# Redesigning a minibinder against endoribonuclease YbeY

The binder covered a surface of Chlamydiota endoribonuclease YbeY where a helix lies beside several strands, forming a phenylalanine-rich patch with a charged rim. All structures and effects on binding described here were a prediction model's presumably reasonable guesses, not measurements.

Target sequence: MKIFVKNKQKSLSLQTASVKAITRFVLEEIYSVTCDQVSIHFVSTKTMQKLHEDFFDDPSETDCISFPIDSPWDQKSPCSVLGEIFVCPNTAIKYTDLHGGDPLEETTLYIVHGLLHLLGYDDIDPKDRKEMRKQEKKCLSLVKSQGLGLSP

Starting 94-residue binder: RKHEFFRMDDEEKRELLKKLIKRFKKSDEDDDPDYILLKSRIIFRQFAKVAKQFGDESDAMEEFQEYLDDDENLDAEEARQRMKDLIEEWLKKQ

The predicted pose of the binder on its target:
Amino acid sequence: MKIFVKNKQKSLSLQTASVKAITRFVLEEIYSVTCDQVSIHFVSTKTMQKLHEDFFDDPSETDCISFPIDSPWDQKSPCSVLGEIFVCPNTAIKYTDLHGGDPLEETTLYIVHGLLHLLGYDDIDPKDRKEMRKQEKKCLSLVKSQGLGLSP
Amino acid sequence: RKHEFFRMDDEEKRELLKKLIKRFKKSDEDDDPDYILLKSRIIFRQFAKVAKQFGDESDAMEEFQEYLDDDENLDAEEARQRMKDLIEEWLKKQ
Repeated sequence: MKIFVKNKQKSLSLQTASVKAITRFVLEEIYSVTCDQVSIHFVSTKTMQKLHEDFFDDPSETDCISFPIDSPWDQKSPCSVLGEIFVCPNTAIKYTDLHGGDPLEETTLYIVHGLLHLLGYDDIDPKDRKEMRKQEKKCLSLVKSQGLGLSP
Repeated sequence: RKHEFFRMDDEEKRELLKKLIKRFKKSDEDDDPDYILLKSRIIFRQFAKVAKQFGDESDAMEEFQEYLDDDENLDAEEARQRMKDLIEEWLKKQ
């Protein structure tokens, strides 16, 4: 799978190679996804708020936005573009400043959360949210046990 | 969101596209060309998926996708206008 990473923010130092390694492991090894490409964007708070307002009519801050394109599970249609994920690392910094933790690990959660949305998981309904949280924990545990993580 | 694109019927998809291009006017004076390109890419990808599901893929859409993928030759206003023209033309045929 071709993994495009675009880093348009400077709040958190990230190596794109570590992002690609996590994304490939989650999609190809954990979920056995077959698709031609996926895109992951790291954006500023300002850009994220514009996206949130423009596509969802919501001016509030958010950590992650996902745009699913092709389903990886439809056997009748080949998956060409899995989708696009937008992650705001500054939201992770603010969260960990307030609650503790490592902003790189929080940003990894946002990537995993966004990827799960592209795979059809959802967190609006409470039952679906429980399943999303279960999958998030599974992915983060496996990523760590594989020796993977976001690198500054 | 799980419901916005995967579960929309054909009418809902057409209305989403109309809304997105209607709201994508020459906007606030502080809009960044990089953001205009990003938004044009997102809207076009959603449109291309809908058009493919209707069997309406065209050479013009493929050519525009190649244009968007070539970072060296992008003009933000051209990208926005070409994307809108493609979607508006498709909507008129519906």

The binder's third helix supplied most of the starting interface. Each mutant was made from the running best, initially the starting design, and compared with it.

## F6N, R23N and I42F

Binder I42, in helix 3, rested against target F55, F67 and F86. In helix 2, R23 formed a salt bridge with target D57, while F6 in helix 1 had no steady partner. Per the model, these changes probably impaired recognition severely. No reliable pose emerged, and the mutant was dropped. Phenylalanine may have crowded the aromatic patch, although its effect was not isolated.

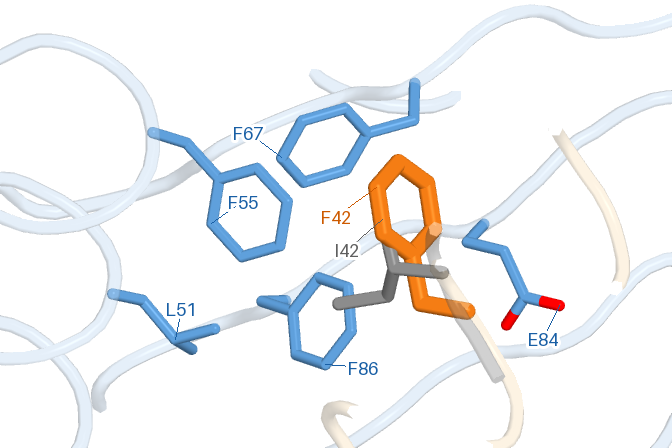
I42F, with the old side chain gray, the new one orange, and target L51, F55, F67, E84 and F86 blue. Only one of the repeated predictions is pictured each time, with dashes for its possible hydrogen bonds; the text counts only contacts that most of the models share.

## K39H, I42N and K49L

Along helix 3, K39 paired with target D54, I42 met the aromatic patch, and K49 touched target I69. Given these changes, the binder was expected to bind far worse. It could not be placed with confidence, possibly because burying polar asparagine among phenylalanines is costly.

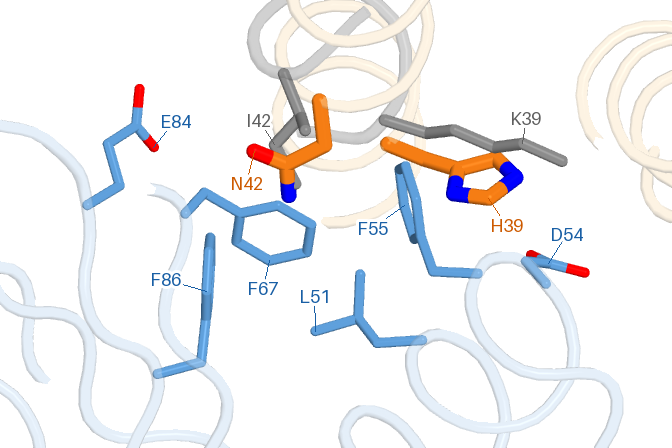
I42N and K39H beside target D54, F55, F67 and F86.

## R23Y, Y35N and I42M

Alongside R23 and I42, this mutant replaced Y35 of helix 3, which lay against target T47, K50 and L51 and hydrogen-bonded to D54. Carrying these changes, the binder was predicted to bind far worse than the running best. Its position was uncertain, so contacts could not explain the loss.

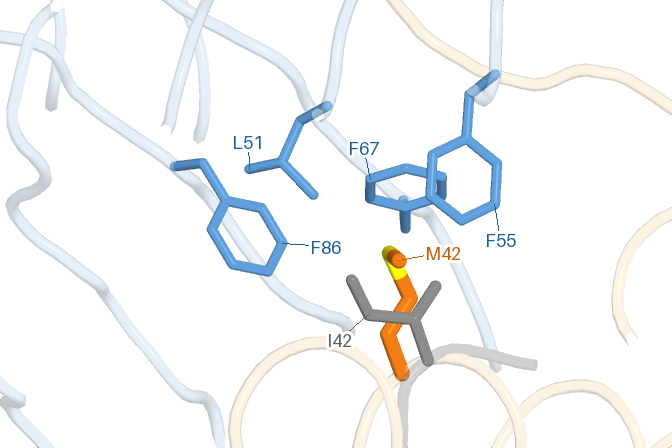
I42M beside target L51, F55, F67 and F86.

## L38F

Binder L38, in helix 3, touched only target F86. The computed outcome of L38F was a complex of about unchanged stability, so leucine stayed. The ring also reached target K8, H41, V43 and T47, but the wider contact brought no evident benefit.

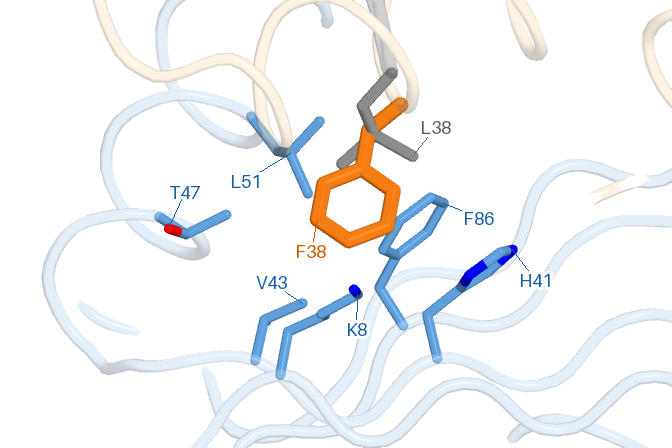
L38F among target K8, H41, V43, T47, L51 and F86.

## R23K, D31A and R45H

Binder R45, in helix 3, lay along target I69 and V81 and paired with E84. Binder R23 bridged to target D57, and loop residue D31 had no steady contact. For this mutant, predicted association was on par with the running best, which was retained. In a shifted pose, H45 touched target I69 and hydrogen-bonded to E84, while K23 bonded to the backbone of target D54. These bonds may have compensated for the lost salt bridges.

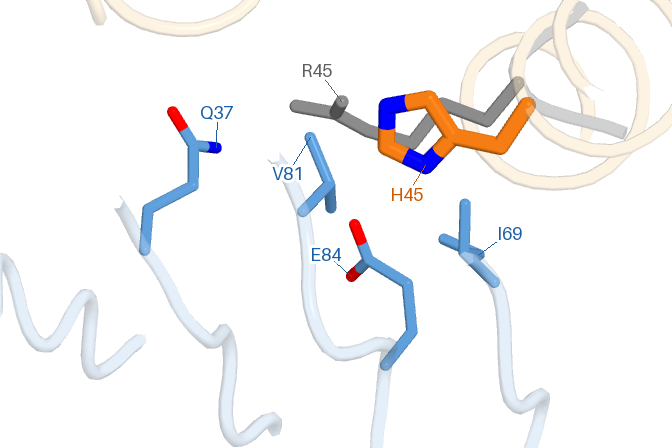
R45H near target Q37, I69, V81 and E84.

## I42L, I43V and K49Y

In helix 3, I42 occupied the aromatic patch, I43 touched target F55, and K49 touched target I69. The model said these changes weakened the interface, and they were discarded. All three new residues kept those partners, suggesting a subtler problem of shape.

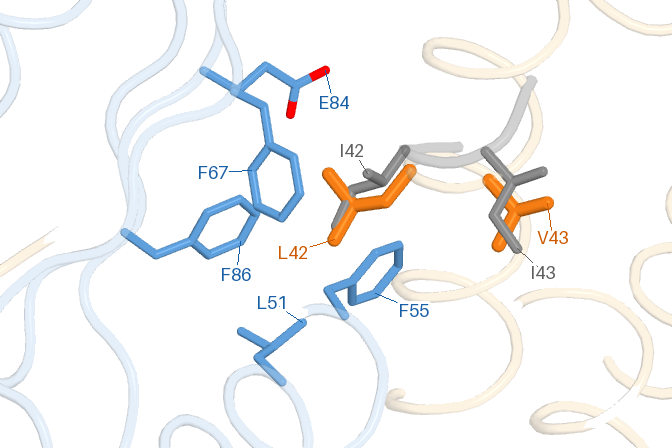
I42L and I43V beside target L51, F55, F67 and F86.

## K2P, D69N and L74D

Binder K2 and L74 lay in loops and D69 in helix 4, none in steady contact with the target. Per the model, the changes probably enhanced recognition, and this mutant became the running best. The pose shifted, with N69 touching target F4 and hydrogen-bonding to Q37, while R23 lost target D57. The new foothold on the strands may have helped, though P2 and D74 could have acted indirectly.

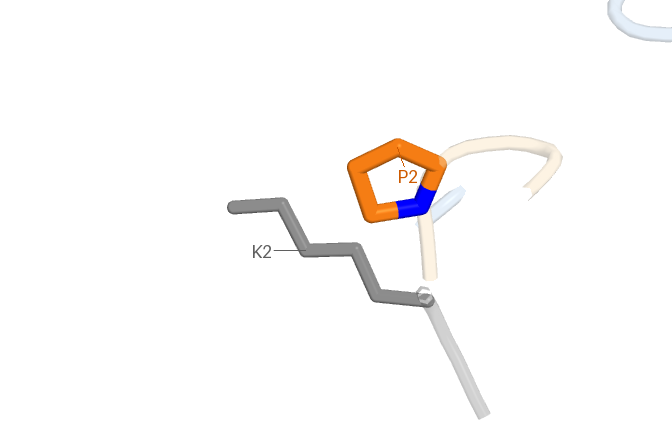
K2P, with the old binder laid onto the new pose.

## Y35F, D70L and D71N

Binder Y35 touched target K50 and L51 and hydrogen-bonded to D54. In the loop after helix 4, D71 paired with target K6, while D70 had no steady partner. With these changes, the binder was expected to bind far worse, so none was kept. The pose moved, F35 met target T47 and L51, and neither loop residue engaged. Removing the hydroxyl and the charge plausibly cost polar anchors on both sides of the site.

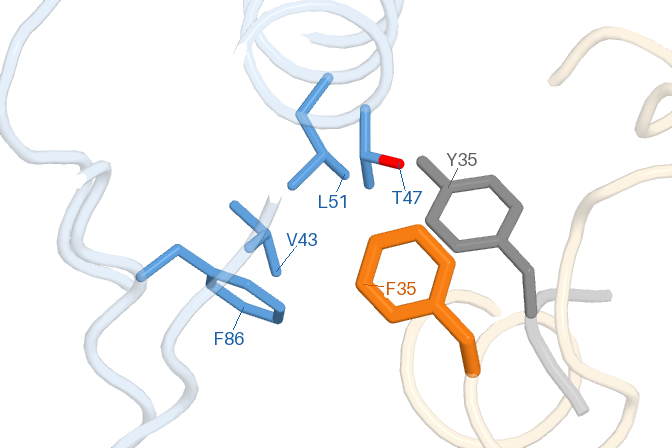
Y35F near target V43, T47, L51 and F86, with the old binder laid onto the new pose.

## L38F with P2, N69 and D74 present

Binder L38 still touched only target F86. Carrying L38F, the binder was predicted to bind better than the running best, and replaced it. The ring contacted target K8, H41, V43, L51 and F86, while binder R23 gained a salt bridge to target D54. The same change had earlier been neutral, so the shifted pose may have seated the ring better, against target L51 instead of T47.

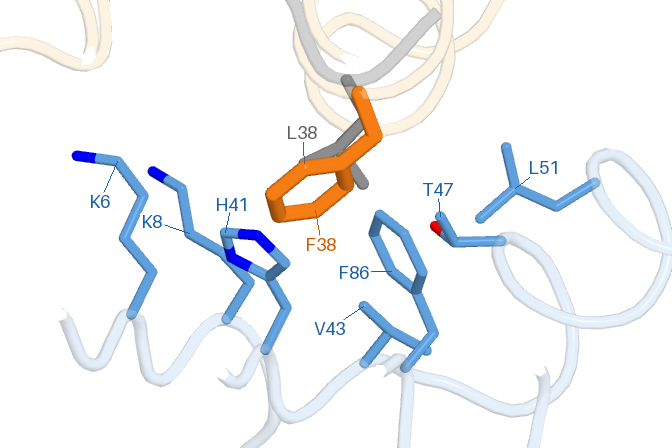
L38F among target K8, H41, V43, L51 and F86.

## D74E

Binder loop residue D74 now formed a salt bridge with target K8. The modelled outcome of D74E was a greatly destabilized complex, so aspartate stayed. Glutamate kept the bridge, but binder R23, D32 and F38 lost links to target D54, T47 and L51, respectively. One extra methylene may have strained the fit elsewhere.

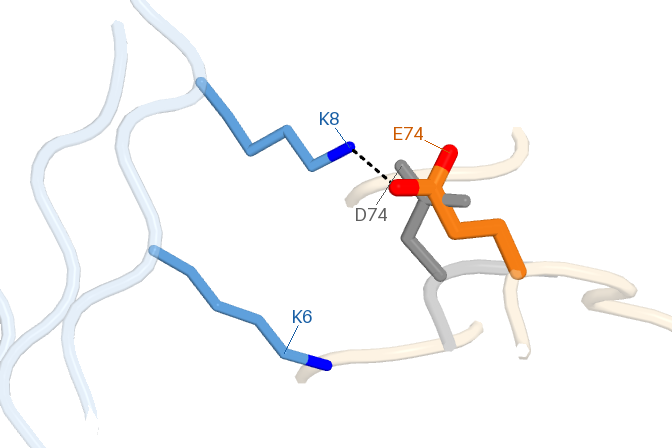
D74E beside target K6 and K8.

## F38W, R41I and R45I

In helix 3, F38 lay between the target's helix and strands, R41 hydrogen-bonded to target S39 and H41, and both R41 and R45 paired with target E84. Predicted association was strongly disfavored relative to the running best. No dependable pose remained. Isoleucines cannot balance the glutamate's charge, and tryptophan may have been too large.

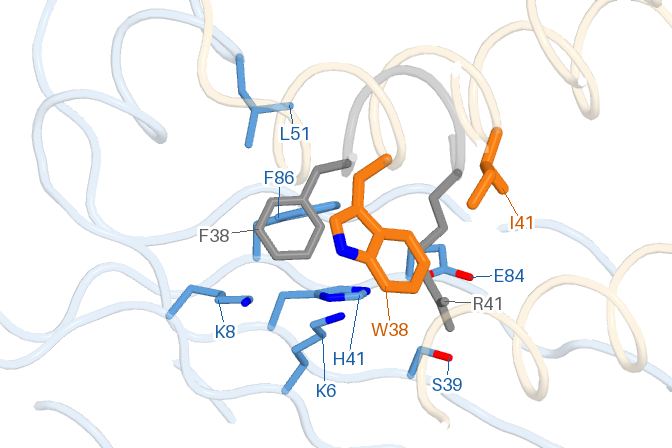
F38W and R41I near target S39, H41, L51, E84 and F86.

## Q46R, N69L and D70N

Binder N69 contacted target F4 and Q37. Binder Q46, in helix 3, only grazed target F55, F67 and I69, and binder D70 brushed target F4 and K6. The model indicated a much weaker interface. R46 touched target F67, N70 had no steady partner, and L69 made only a backbone hydrogen bond to target K2. Losing the foothold at position 69 may have contributed.

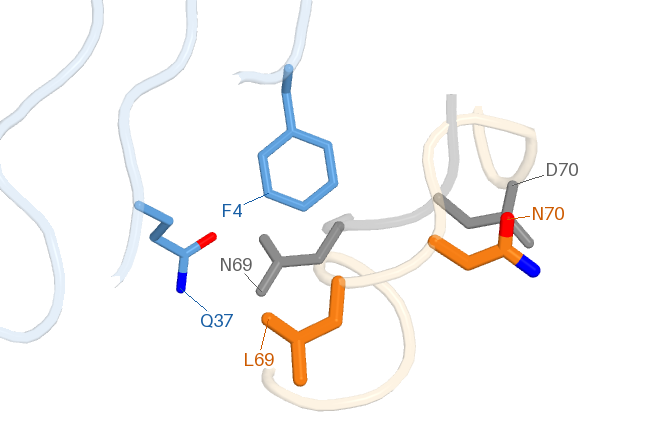
N69L and D70N near target F4 and Q37.

## D32E, R41K and D74Y

Binder loop residues D32 and D74 engaged target T47 and K8, respectively, while R41 linked target S39, H41 and E84. Per the model, these changes probably impaired recognition greatly. The pose shifted, E32 merely brushed target K46, K41 scarcely reached target H41 and E84, and Y74 found no partner. Lysine preserves charge but probably could not reproduce arginine's branched hydrogen bonding.

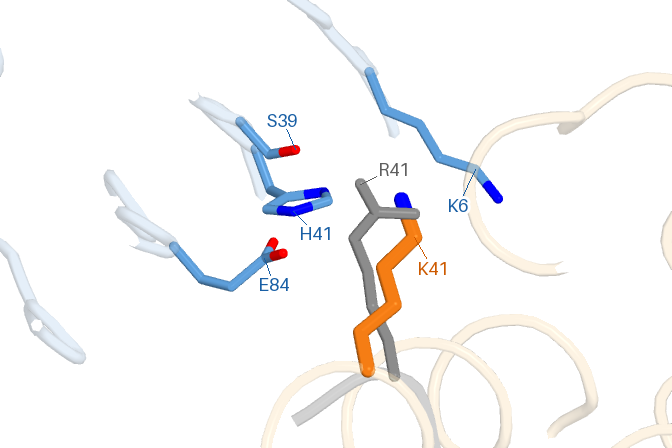
R41K near target K6, S39, H41 and E84.

## D31G, L37K and D71E

Binder D31 paired with target K50, and D71 contacted target F4, K6 and K20. L37, in helix 3, had no steady contact. Given these changes, the binder was expected to bind far worse. It moved, and none of the new residues engaged the target. Glycine's lack of charge and added flexibility may have contributed, but no change was isolated.

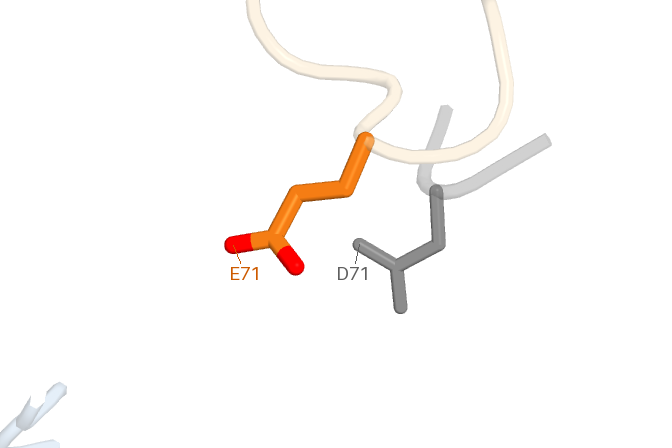
D71E, with the old binder laid onto the new pose.

## D34Y, R41Y and K49A

Along helix 3, D34, R41 and K49 formed salt bridges with target K8, E84 and D70, respectively. This mutant was predicted to bind far worse than the running best. It had no trustworthy pose, plausibly because charge pairing was removed along the length of the helix.

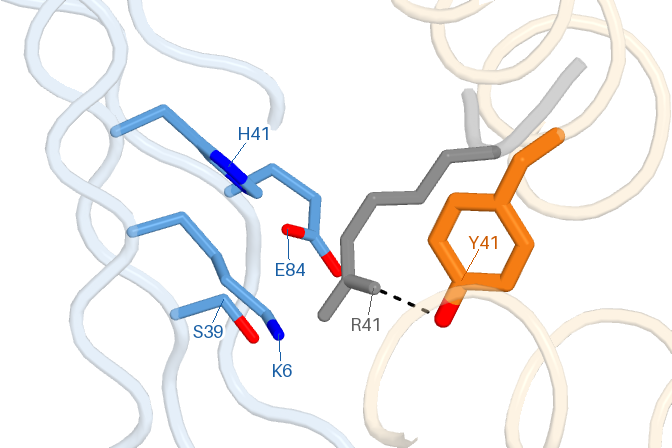
R41Y near target K6, S39, H41 and E84.

## R41E, D71E and D74P

Binder R41, D71 and D74 paired with target E84, K20 and K8, respectively. The computed outcome was a much less stable complex. E41 bridged to target K6 but sat near the like charge of E84, while E71 and P74 lacked steady contacts. Repulsion and a loosened loop probably both mattered.

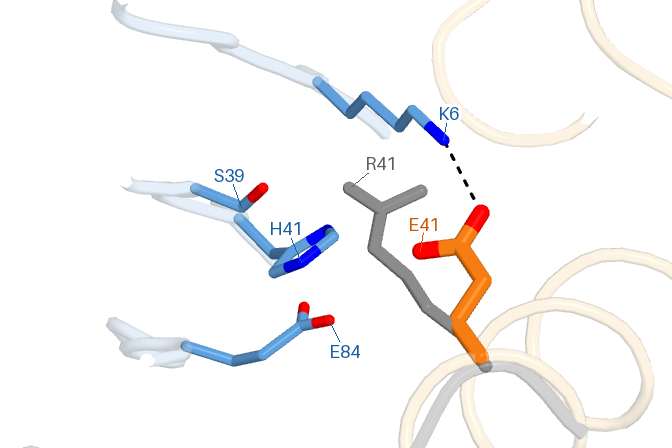
R41E near target K6, S39, H41 and E84.

## R23L, I42V and N69D

Binder R23 contacted target D54 and F55, I42 filled the aromatic patch, and N69 met target F4 and Q37. Predicted association was on par with the running best, so the changes were not adopted. L23 lay against target D54 and F55, V42 kept the phenylalanine contacts, and D69 still bonded to target Q37. Valine, β-branched like isoleucine, apparently suited the patch.

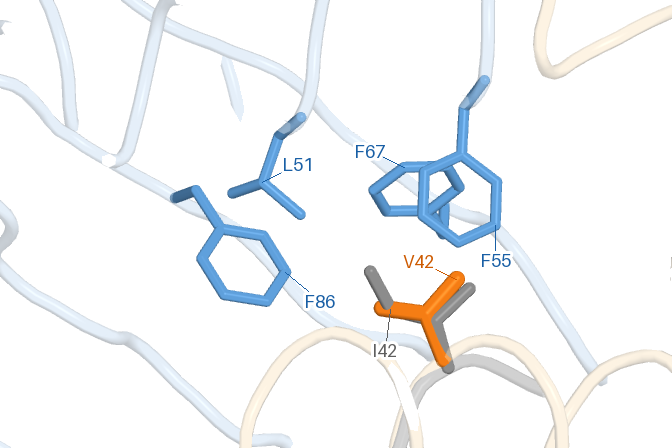
I42V beside target L51, F55, F67 and F86.

## F6Y, R23L and D71E

Binder F6 had no steady partner, R23 contacted target D54 and F55, and D71 engaged target F4, K6 and K20. The model said these changes strengthened the interface, and they were kept. Y6 remained uninvolved, and L23 rested on target D54 and F55. E71 preserved aspartate's contacts and added a hydrogen bond to the backbone of target V5. That bond may have helped, but E71 had been disengaged in two earlier mutants, so its value probably depended on the accompanying changes.

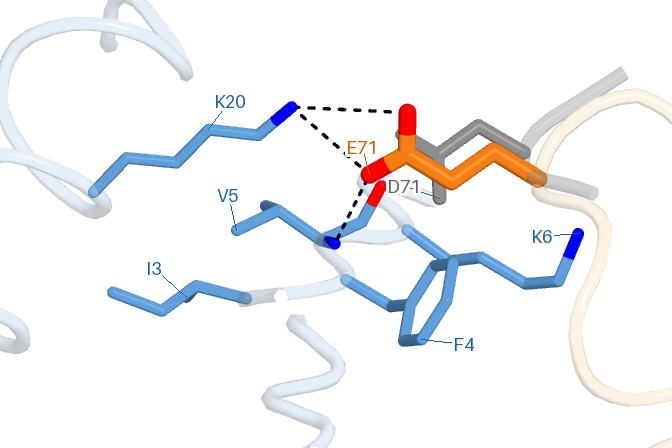
D71E beside target I3, F4, V5, K6 and K20.

## The overall best design

The best design carried K2P, F6Y, R23L, L38F, D69N, D71E and L74D, and was predicted to bind far better than the start.

Final sequence: RPHEFYRMDDEEKRELLKKLIKLFKKSDEDDDPDYILFKSRIIFRQFAKVAKQFGDESDAMEEFQEYLNDEENDDAEEARQRMKDLIEEWLKKQ

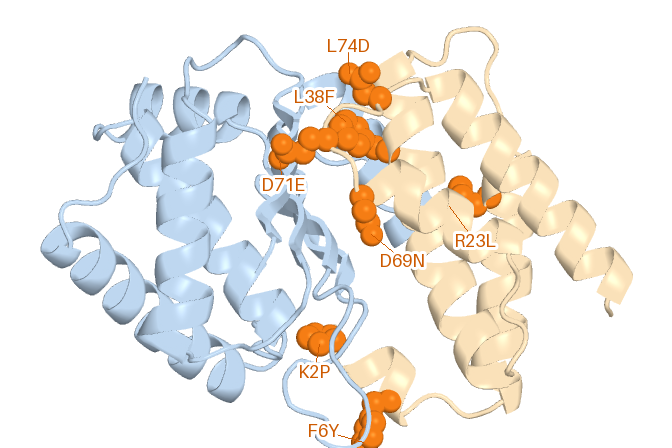
The final complex, with the target pale blue, the binder pale orange and the changed side chains as orange spheres.

## What this target wants from a binder

The predictions favored a hydrophobic center on binder helix 3. Position 42 suited isoleucine or valine against target F55, F67 and F86, and position 38 benefited from phenylalanine once the pose had shifted. Nearby, binder Y35 offered both a ring and a hydroxyl to the target's helix, while position 23 needed no charge.

Around this center, the predictions favored precisely placed polar groups: binder R41 against target S39, H41 and E84, arginine or possibly histidine at 45, and a hydrogen-bonding residue at 69. In the following loop, they favored an acidic residue at 71 facing target K20 and aspartate at 74 facing target K8.

The clearest change to avoid was D74E, which was strongly disfavored on its own. Every mutant that replaced R41, or put phenylalanine, asparagine, methionine or leucine at 42, was also predicted to bind worse, although each carried other changes too.